Scientist: The site on this target, a DUF3617 family protein from Hyphomicrobiales, mixes greasy side chains with charged ones and polar backbone groups. How does a minibinder cover the greasy parts without leaving the polar groups cut off from water and unpaired?

The target sequence is MSLARIGLAAGFLFSVAPVRAEEIVPLAGCYARLYDAAWLKAHPGQIVRRVTLSVTKTAVPRTPGETQPILADATLAMWSGQTSFSTVGACYWERVGLACNAALSAEERRLCKTKEDGVRDCRLSMTDSGSFALTQKPEGLLVTVRERLELLGPMDRASFLYLSPSNAENHAFLLQPVPEANCK

The starting binder, 72 residues long, is SDEIFKDPEKVEKIVEKLAKVLSPEELERLEDAFEDWKEDFESGNNDGHIQEELKKLIMLFMKEHGAYDVLN

Computed backbone of the complex, before any changes:
Amino acid sequence: MSLARIGLAAGFLFSVAPVRAEEIVPLAGCYARLYDAAWLKAHPGQIVRRVTLSVTKTAVPRTPGETQPILADATLAMWSGQTSFSTVGACYWERVGLACNAALSAEERRLCKTKEDGVRDCRLSMTDSGSFALTQKPEGLLVTVRERLELLGPMDRASFLYLSPSNAENHAFLLQPVPEANCK
Amino acid sequence: SDEIFKDPEKVEKIVEKLAKVLSPEELERLEDAFEDWKEDFESGNNDGHIQEELKKLIMLFMKEHGAYDVLN
Repeated sequence: MSLARIGLAAGFLFSVAPVRAEEIVPLAGCYARLYDAAWLKAHPGQIVRRVTLSVTKTAVPRTPGETQPILADATLAMWSGQTSFSTVGACYWERVGLACNAALSAEERRLCKTKEDGVRDCRLSMTDSGSFALTQKPEGLLVTVRERLELLGPMDRASFLYLSPSNAENHAFLLQPVPEANCK
Repeated sequence: SDEIFKDPEKVEKIVEKLAKVLSPEELERLEDAFEDWKEDFESGNNDGHIQEELKKLIMLFMKEHGAYDVLN
């Protein structure tokens, strides 16, 4: 029994619980929004009809000493008409939620250089695809475009979707938690 | 759509065609991503993030260089 959180370990001397593997993935889960016909009629400039978001443990390795580690990967998908477009962001915790970069800027790439032969590959420079934020709200999870987001459509048509943070009706999407099957 | 990633020979040919128009830095990135994807594919792991990174590089390099004919 570990009541030590409050009364602390006074009588227990030590905790043998290791600091490991309980890697908390902030906001982990599947989220979705389907905009119905009434909504789209009221928002005629909105071209995004459906959004899904999957937040999972990041595949990005930790680097010793980093002050703002990547904690999660966010797979963001959007439908415009019958076509789906997607991107994957690498997310770190920021004051009010997760900040997700689909690519790092040239400045961030320079900061990712490692020591001499231990070069850390940031995999950036030519693939800056924007950024978005994930903010928890009482009504759900808000996805907000921060830097012009470039989403990849079907490769055989070389299709892209671009969303600017200044786009009045296509820059913020309030999603609801849904079963994980809905993100597959 | 992305059924092409079920055929490694087809993906390799696309990468080879694209490589002809890339700078040395671009080529190194594309080859690294292709090798990572190929290992993932051959192991049966099918990590979606690895495939998405390769798709991203192929599509963005096609756009940057106007090289859409590599898909033919």

Colleague: We can compare each step with its parent, the best design up to that point. All structures and binding outcomes here are computer predictions, not measurements.

Scientist: What does the binder mutation Tyr68→Trp do? The loop tyrosine rests against the target's Ala158.

Colleague: Predicted binding is about the same. Tryptophan keeps that contact and reaches target Phe160, while binder Met62 meets target Met155. The extra coverage brings no evident benefit, so the parent stays.

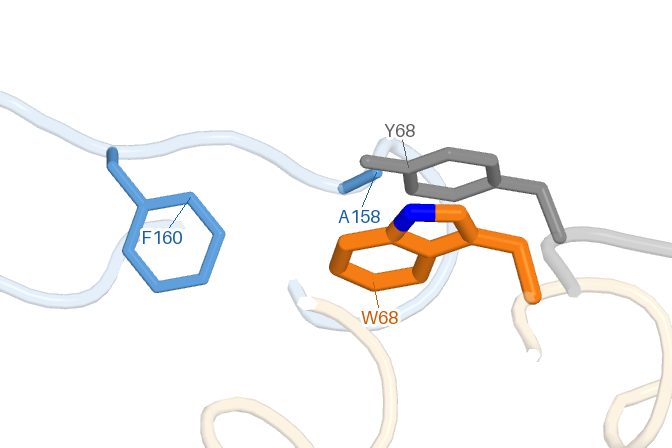
Tyr68→Trp is shown with the old side chain in gray, the new one in orange, and target Ala158 and Phe160 in blue. Throughout, dashed lines are the polar contacts of just the one model drawn; some don't hold up in repeat predictions, and the text doesn't count them.

Scientist: And Ser1→Arg, at the binder's tip, where serine has no lasting contact with the target?

Colleague: The predicted effect is neutral. Arginine finds no steady partner either, and it is not carried forward.

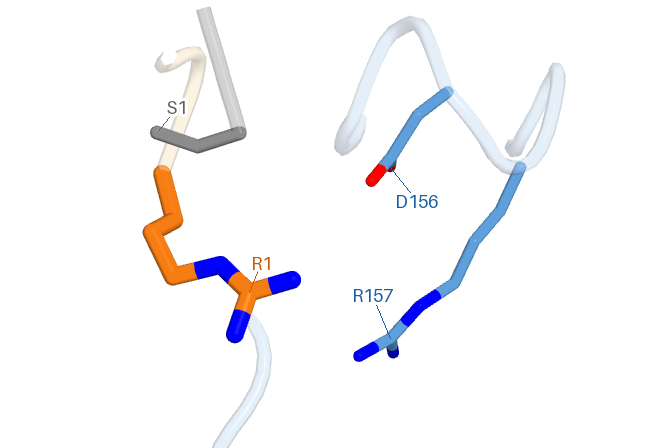
Ser1→Arg is shown with target Asp156 and Arg157.

Scientist: What about Ser1→Met together with Arg29→Gln? The arginine, in the binder's third helix, grazes target Arg123, Leu124 and Met126.

Colleague: The modelled interface deteriorates sharply, and the binder cannot be placed reliably. Such light original contacts do not explain this, and neither mutation can be blamed alone. Both are dropped.

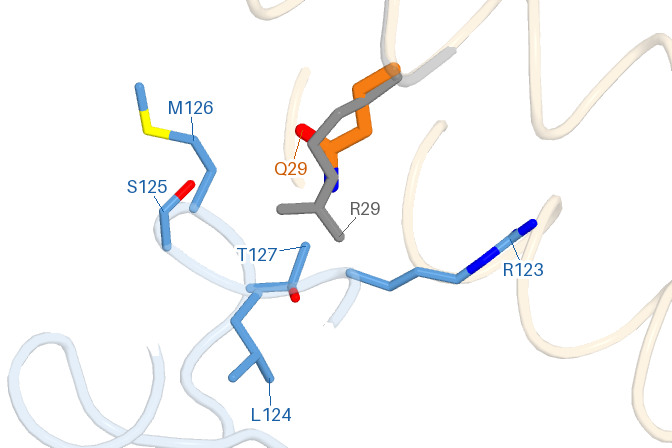
Arg29→Gln is overlaid on the parent's pose, beside target Arg123, Leu124 and Met126.

Scientist: Binder Leu71 sits in a loop against target Met155 and Asp156. What happens with Leu71→Lys?

Colleague: Predicted binding is far weaker, with no dependable bound arrangement. Although lysine might seem a match for the aspartate, the likely cost is losing a hydrophobic partner for the methionine. Leucine stays.

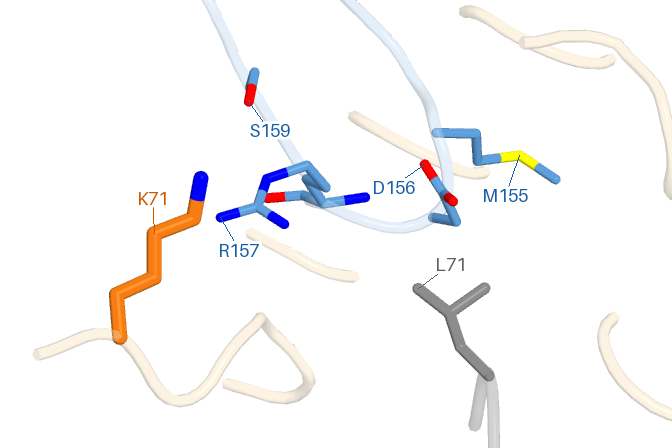
Leu71→Lys is overlaid on the parent's pose, near target Met155, Asp156 and Arg157.

Scientist: How does Glu3→Asp fare? This glutamate in the binder's first helix has no regular target contact.

Colleague: The modelled interface improves greatly, making this the parent. Aspartate has no regular contact either, but the binder shifts. Its Asp47 meets target Ala59, and its His49 lies against target Val88 and hydrogen-bonds to target Asp73. In exchange, binder Lys55 loses its hydrogen bond to the backbone of target Gly153, binder Leu60 leaves target Thr127, and binder Lys63 loses its salt bridge to target Glu150. The new placement may account for the gain, though the contacts do not show why a shorter side chain causes it.

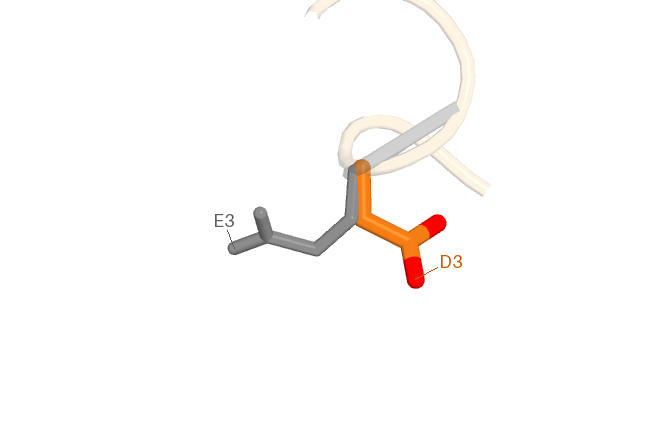
Glu3→Asp is shown with the old binder overlaid on the new pose and no target residue close enough to draw.

Scientist: In this parent, binder Ser1 brushes target Met155. What does Ser1→Ala do?

Colleague: The predicted effect is strongly negative, and no reliable placement emerges. So faint a contact offers little explanation. Serine is retained.

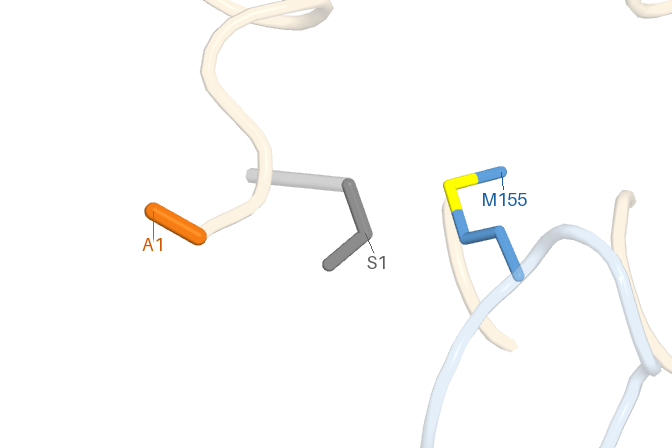
Ser1→Ala is overlaid on the parent's pose, with target Met155.

Scientist: And Ile50→Arg, in the binder's fourth helix? The isoleucine only just reaches target Ala106.

Colleague: Predicted binding is much weaker, so isoleucine stays. Arginine finds no steady partner, and the binder moves. Its Arg29 gains a salt bridge to target Glu108, while its Glu52 and Lys55 hydrogen-bond to target Ser86 and the Gly153 backbone, respectively. However, binder Asp47 leaves target Ala59, and binder His49 leaves target Gly89 and Ala90. The new polar links apparently cannot replace that packing.

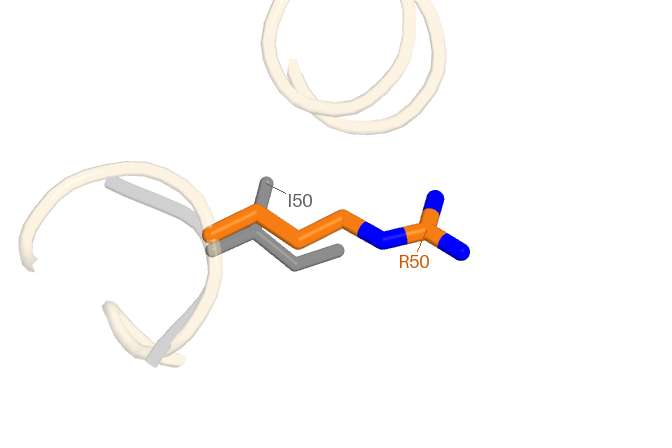
Ile50→Arg is shown with the old binder overlaid on the new pose and no target residue within drawing range.

Scientist: On the same helix, Glu52 lies against target Thr87 and Leu152. What comes of Glu52→His?

Colleague: The modelled interface improves, and this step supplies the new parent. Histidine touches the same two strand residues. A plausible reason is that a mostly neutral ring is easier to bury beside leucine than a carboxylate, which holds water tightly.

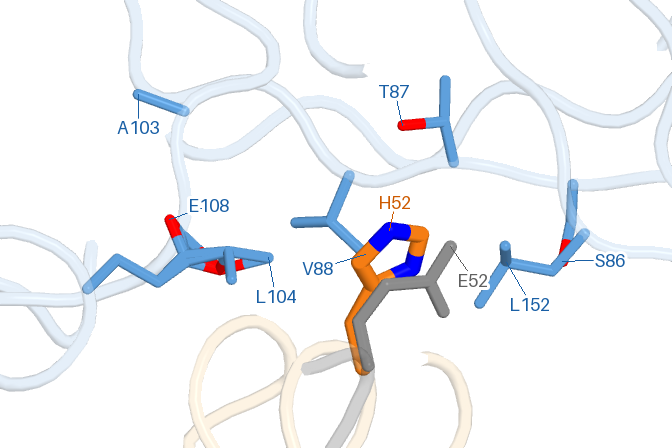
Glu52→His is shown among target residues including Thr87, Val88, Ala103 and Leu152.

Scientist: What about Asp47→Glu? Here the binder's loop aspartate makes only glancing contact with target Ala59.

Colleague: Predicted binding is essentially unchanged. Glutamate settles against target Ala59 and Arg109 and forms a salt bridge with the arginine. The cost of shedding water and ordering a longer side chain may cancel that attraction. The parent keeps aspartate.

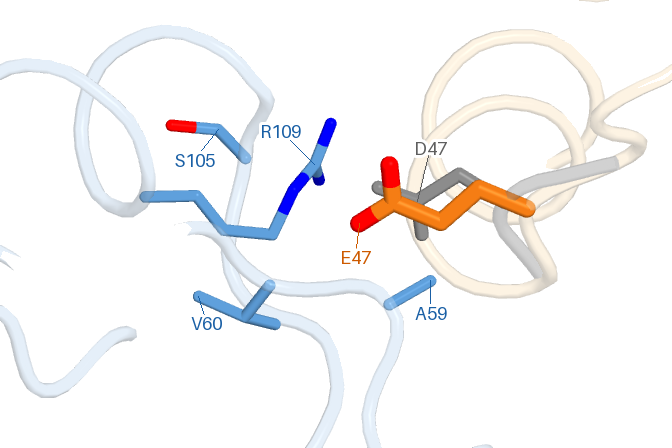
Asp47→Glu is shown with target Ala59, Val60, Ser105 and Arg109.

Scientist: Suppose Asp3→Glu comes with Leu60→Met. Binder Asp3 has no stable target contact, and Leu60, in the fourth helix, skims target Phe160.

Colleague: The predicted effect is positive, and both mutations enter the parent. The restored glutamate still lacks a partner, while methionine lies more fully against Phe160. Its flexible, sulfur-containing chain may fit the aromatic ring better, but this step does not separate the two mutations.

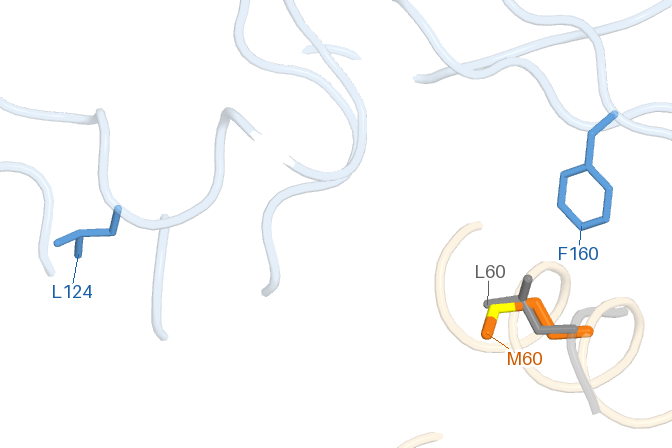
Leu60→Met is shown with target Leu124 and Phe160.

Scientist: Binder Leu71 still contacts target Met155 and Asp156. How does Leu71→Glu compare?

Colleague: The modelled interface deteriorates severely, and leucine is kept. The binder shifts, leaving glutamate only grazing target Arg148. A carboxylate probably suits neither the methionine nor the acidic aspartate. Since lysine also fares badly, the position seems to need hydrophobicity more than either charge.

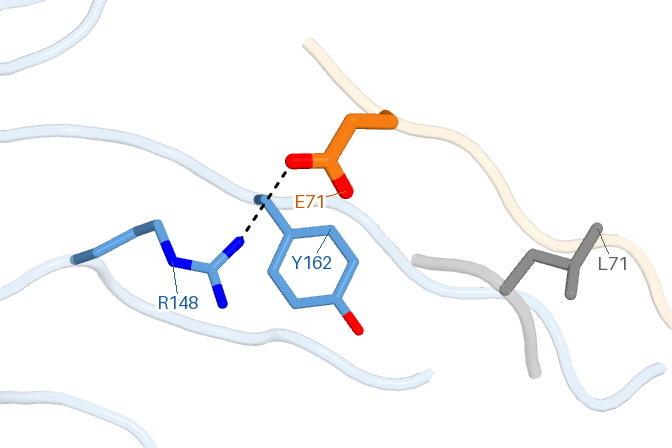
Leu71→Glu is shown with target Arg148 and Tyr162, the old binder overlaid on the new pose.

Scientist: What follows from Phe5→Lys with Tyr68→Arg? In the binder's first helix, Phe5 touches target Met155, while its Tyr68 lies against target Arg157 and Ala158.

Colleague: Predicted binding is weaker, so neither is kept. Lys5 has no lasting contact, and Arg68 merely brushes target Arg157. Binder Glu3 now meets target Met155, and binder Met59 meets target Gly153. Lost aromatic packing or repulsion between the arginines could be responsible, but their shares are unknown.

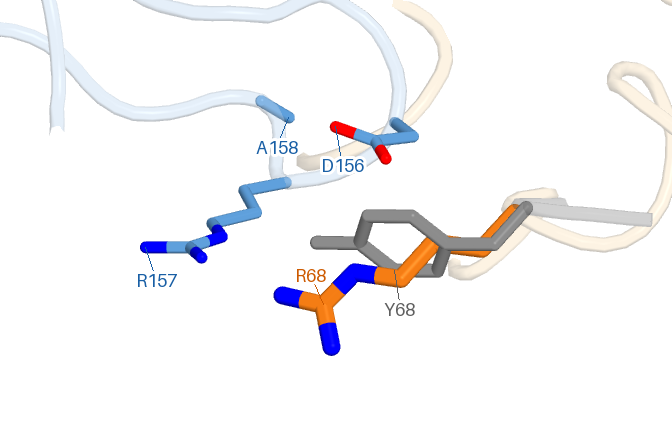
Tyr68→Arg is shown with target Asp156, Arg157 and Ala158.

Scientist: And Leu71→Phe, replacing the leucine beside target Met155 and Asp156 with a ring?

Colleague: The modelled interface holds level, and the parent stands. Phenylalanine preserves both contacts, and binder Met62 reaches target Asp156. This fits a need for a nonpolar side chain, with no apparent reward for extra bulk.

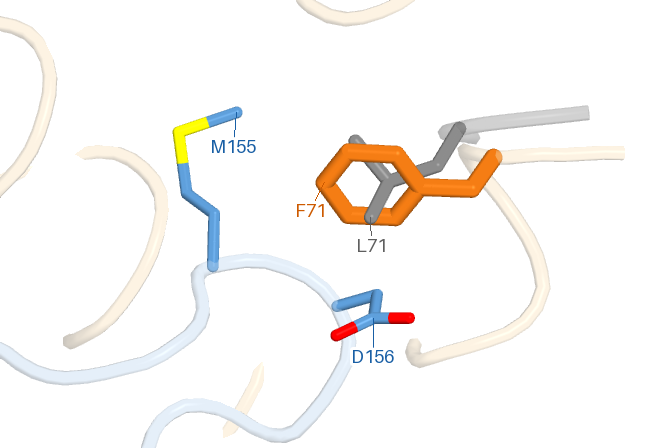
Leu71→Phe is shown with target Met155 and Asp156.

Scientist: Consider His49→Phe with Met59→Tyr, both in the binder's fourth helix. The histidine contacts target Val88, Gly89, Ala90 and Arg109, hydrogen-bonding to the backbone of Gly89 and Ala90. The methionine nestles among target Leu152, Met155, Ala158, Ser159 and Phe160.

Colleague: Together they have a large negative predicted effect and are discarded. The binder's position becomes uncertain. Phenylalanine cannot make histidine's side-chain hydrogen bonds, and tyrosine may be too bulky and rigid for methionine's niche. Either or both could matter.

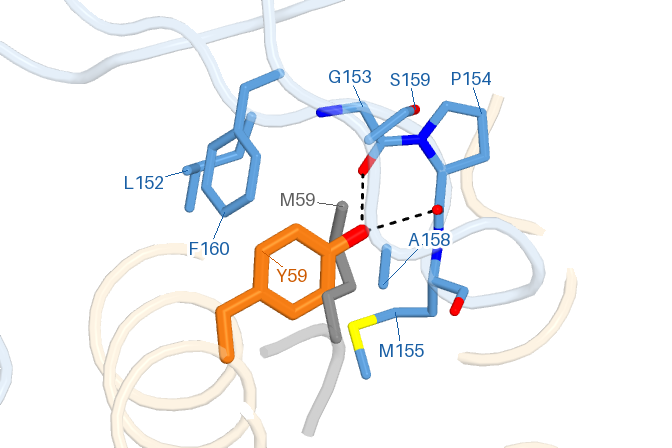
Met59→Tyr is shown among target residues including Leu152, Met155, Ala158 and Phe160.

Scientist: What does Asn45→Leu do? This binder loop residue lightly touches target Ala59.

Colleague: It makes no appreciable difference to predicted binding. Leucine touches that alanine just as lightly, probably burying too little surface to help. Asparagine remains.

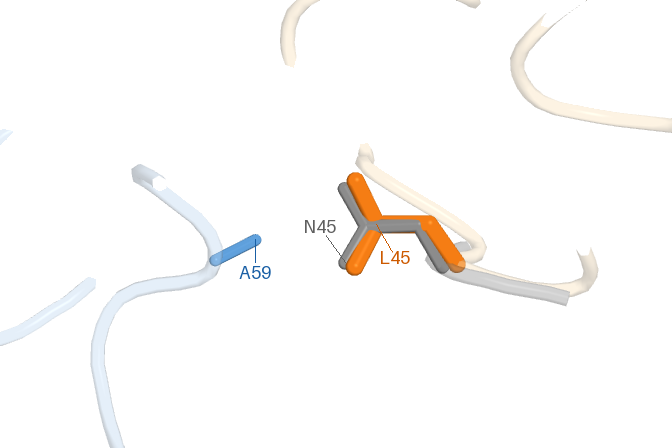
Asn45→Leu is shown with target Ala59.

Scientist: How about His49→Lys with Leu71→Ala? The histidine bonds to the backbone of target Gly89 and Ala90, and the leucine rests on target Met155 and Asp156.

Colleague: The modelled interface deteriorates greatly, leaving the parent in place. In a shifted arrangement, lysine touches target Val88 and Ala90 and forms a salt bridge with target Asp73, but the backbone hydrogen bonds are gone. Alanine retains only the Met155 contact. Binder Asp47 also loses the salt bridge it makes to target Arg109 in this parent, and binder His52 leaves target Ala103. The new charge pair seems a poor exchange, though neither mutation is isolated.

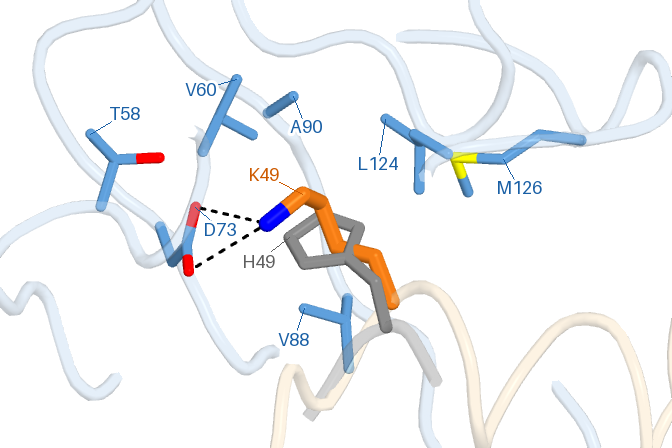
His49→Lys is shown with target residues including Asp73, Val88 and Ala90.

Scientist: Starting from those same parent contacts, what happens with His49→Asp and Leu71→Tyr?

Colleague: Predicted binding is far weaker, no trustworthy placement appears, and the pair is dropped. Aspartate might be repelled by target Asp73, and tyrosine adds a hydroxyl to a ring that is tolerated without one. Both explanations remain conjecture.

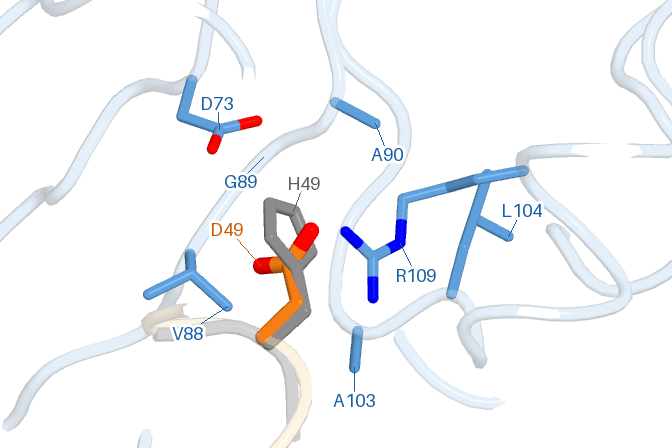
His49→Asp is overlaid on the parent's pose, near target Asp73, Gly89, Ala90 and Arg109.

Scientist: Which design ranks highest overall?

Colleague: The parent carrying His52 and Met60: SDEIFKDPEKVEKIVEKLAKVLSPEELERLEDAFEDWKEDFESGNNDGHIQHELKKLIMMFMKEHGAYDVLN

Its predicted binding is far stronger than the starting design's, and its interface is modelled with confidence. Only Glu52→His and Leu60→Met distinguish the two. Binder position 3 is glutamate again, so the aspartate that gives a large gain in the starting design is absent from the best one.

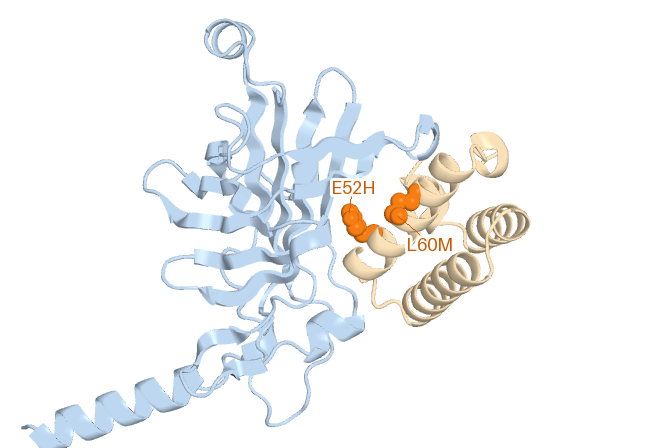
The whole final complex is shown with the target pale blue, the binder pale orange, and side chains that differ from the start as orange spheres.

Scientist: So what does this target want from a binder?

Colleague: The predictions favor hydrophobic cover for target Leu152, Met155 and Phe160. Binder Met59 touches all three, and binder Met60 adds to the cover on Phe160. The binder's Phe5, Ile58 and Leu71 gather around target Met155, while its Tyr68 lies along target Arg157 and Ala158. The clearest preference is at binder position 71, where leucine or phenylalanine serves and either charge is costly.

Along the target's strands, they favor histidine over glutamate at binder position 52. They also favor keeping binder His49 for its hydrogen bonds to the backbone of target Gly89 and Ala90, although every replacement there comes with a second mutation. Charged residues complete the modelled interface: binder Asp47 pairs with target Arg109 despite the like charge of target Asp73 nearby, binder Lys55 bonds to the backbone of target Gly153, and binder Lys56 engages target Ser129 and Glu150.

The predictions argue against arginine at binder position 50, and against trading the binder's aromatic residues at 5 and 68 together for positive charges. They give no reason to add bulk or salt bridges for their own sake. They also favor caution at the binder's N-terminus, where small mutations can have large modelled effects that the contacts do not explain.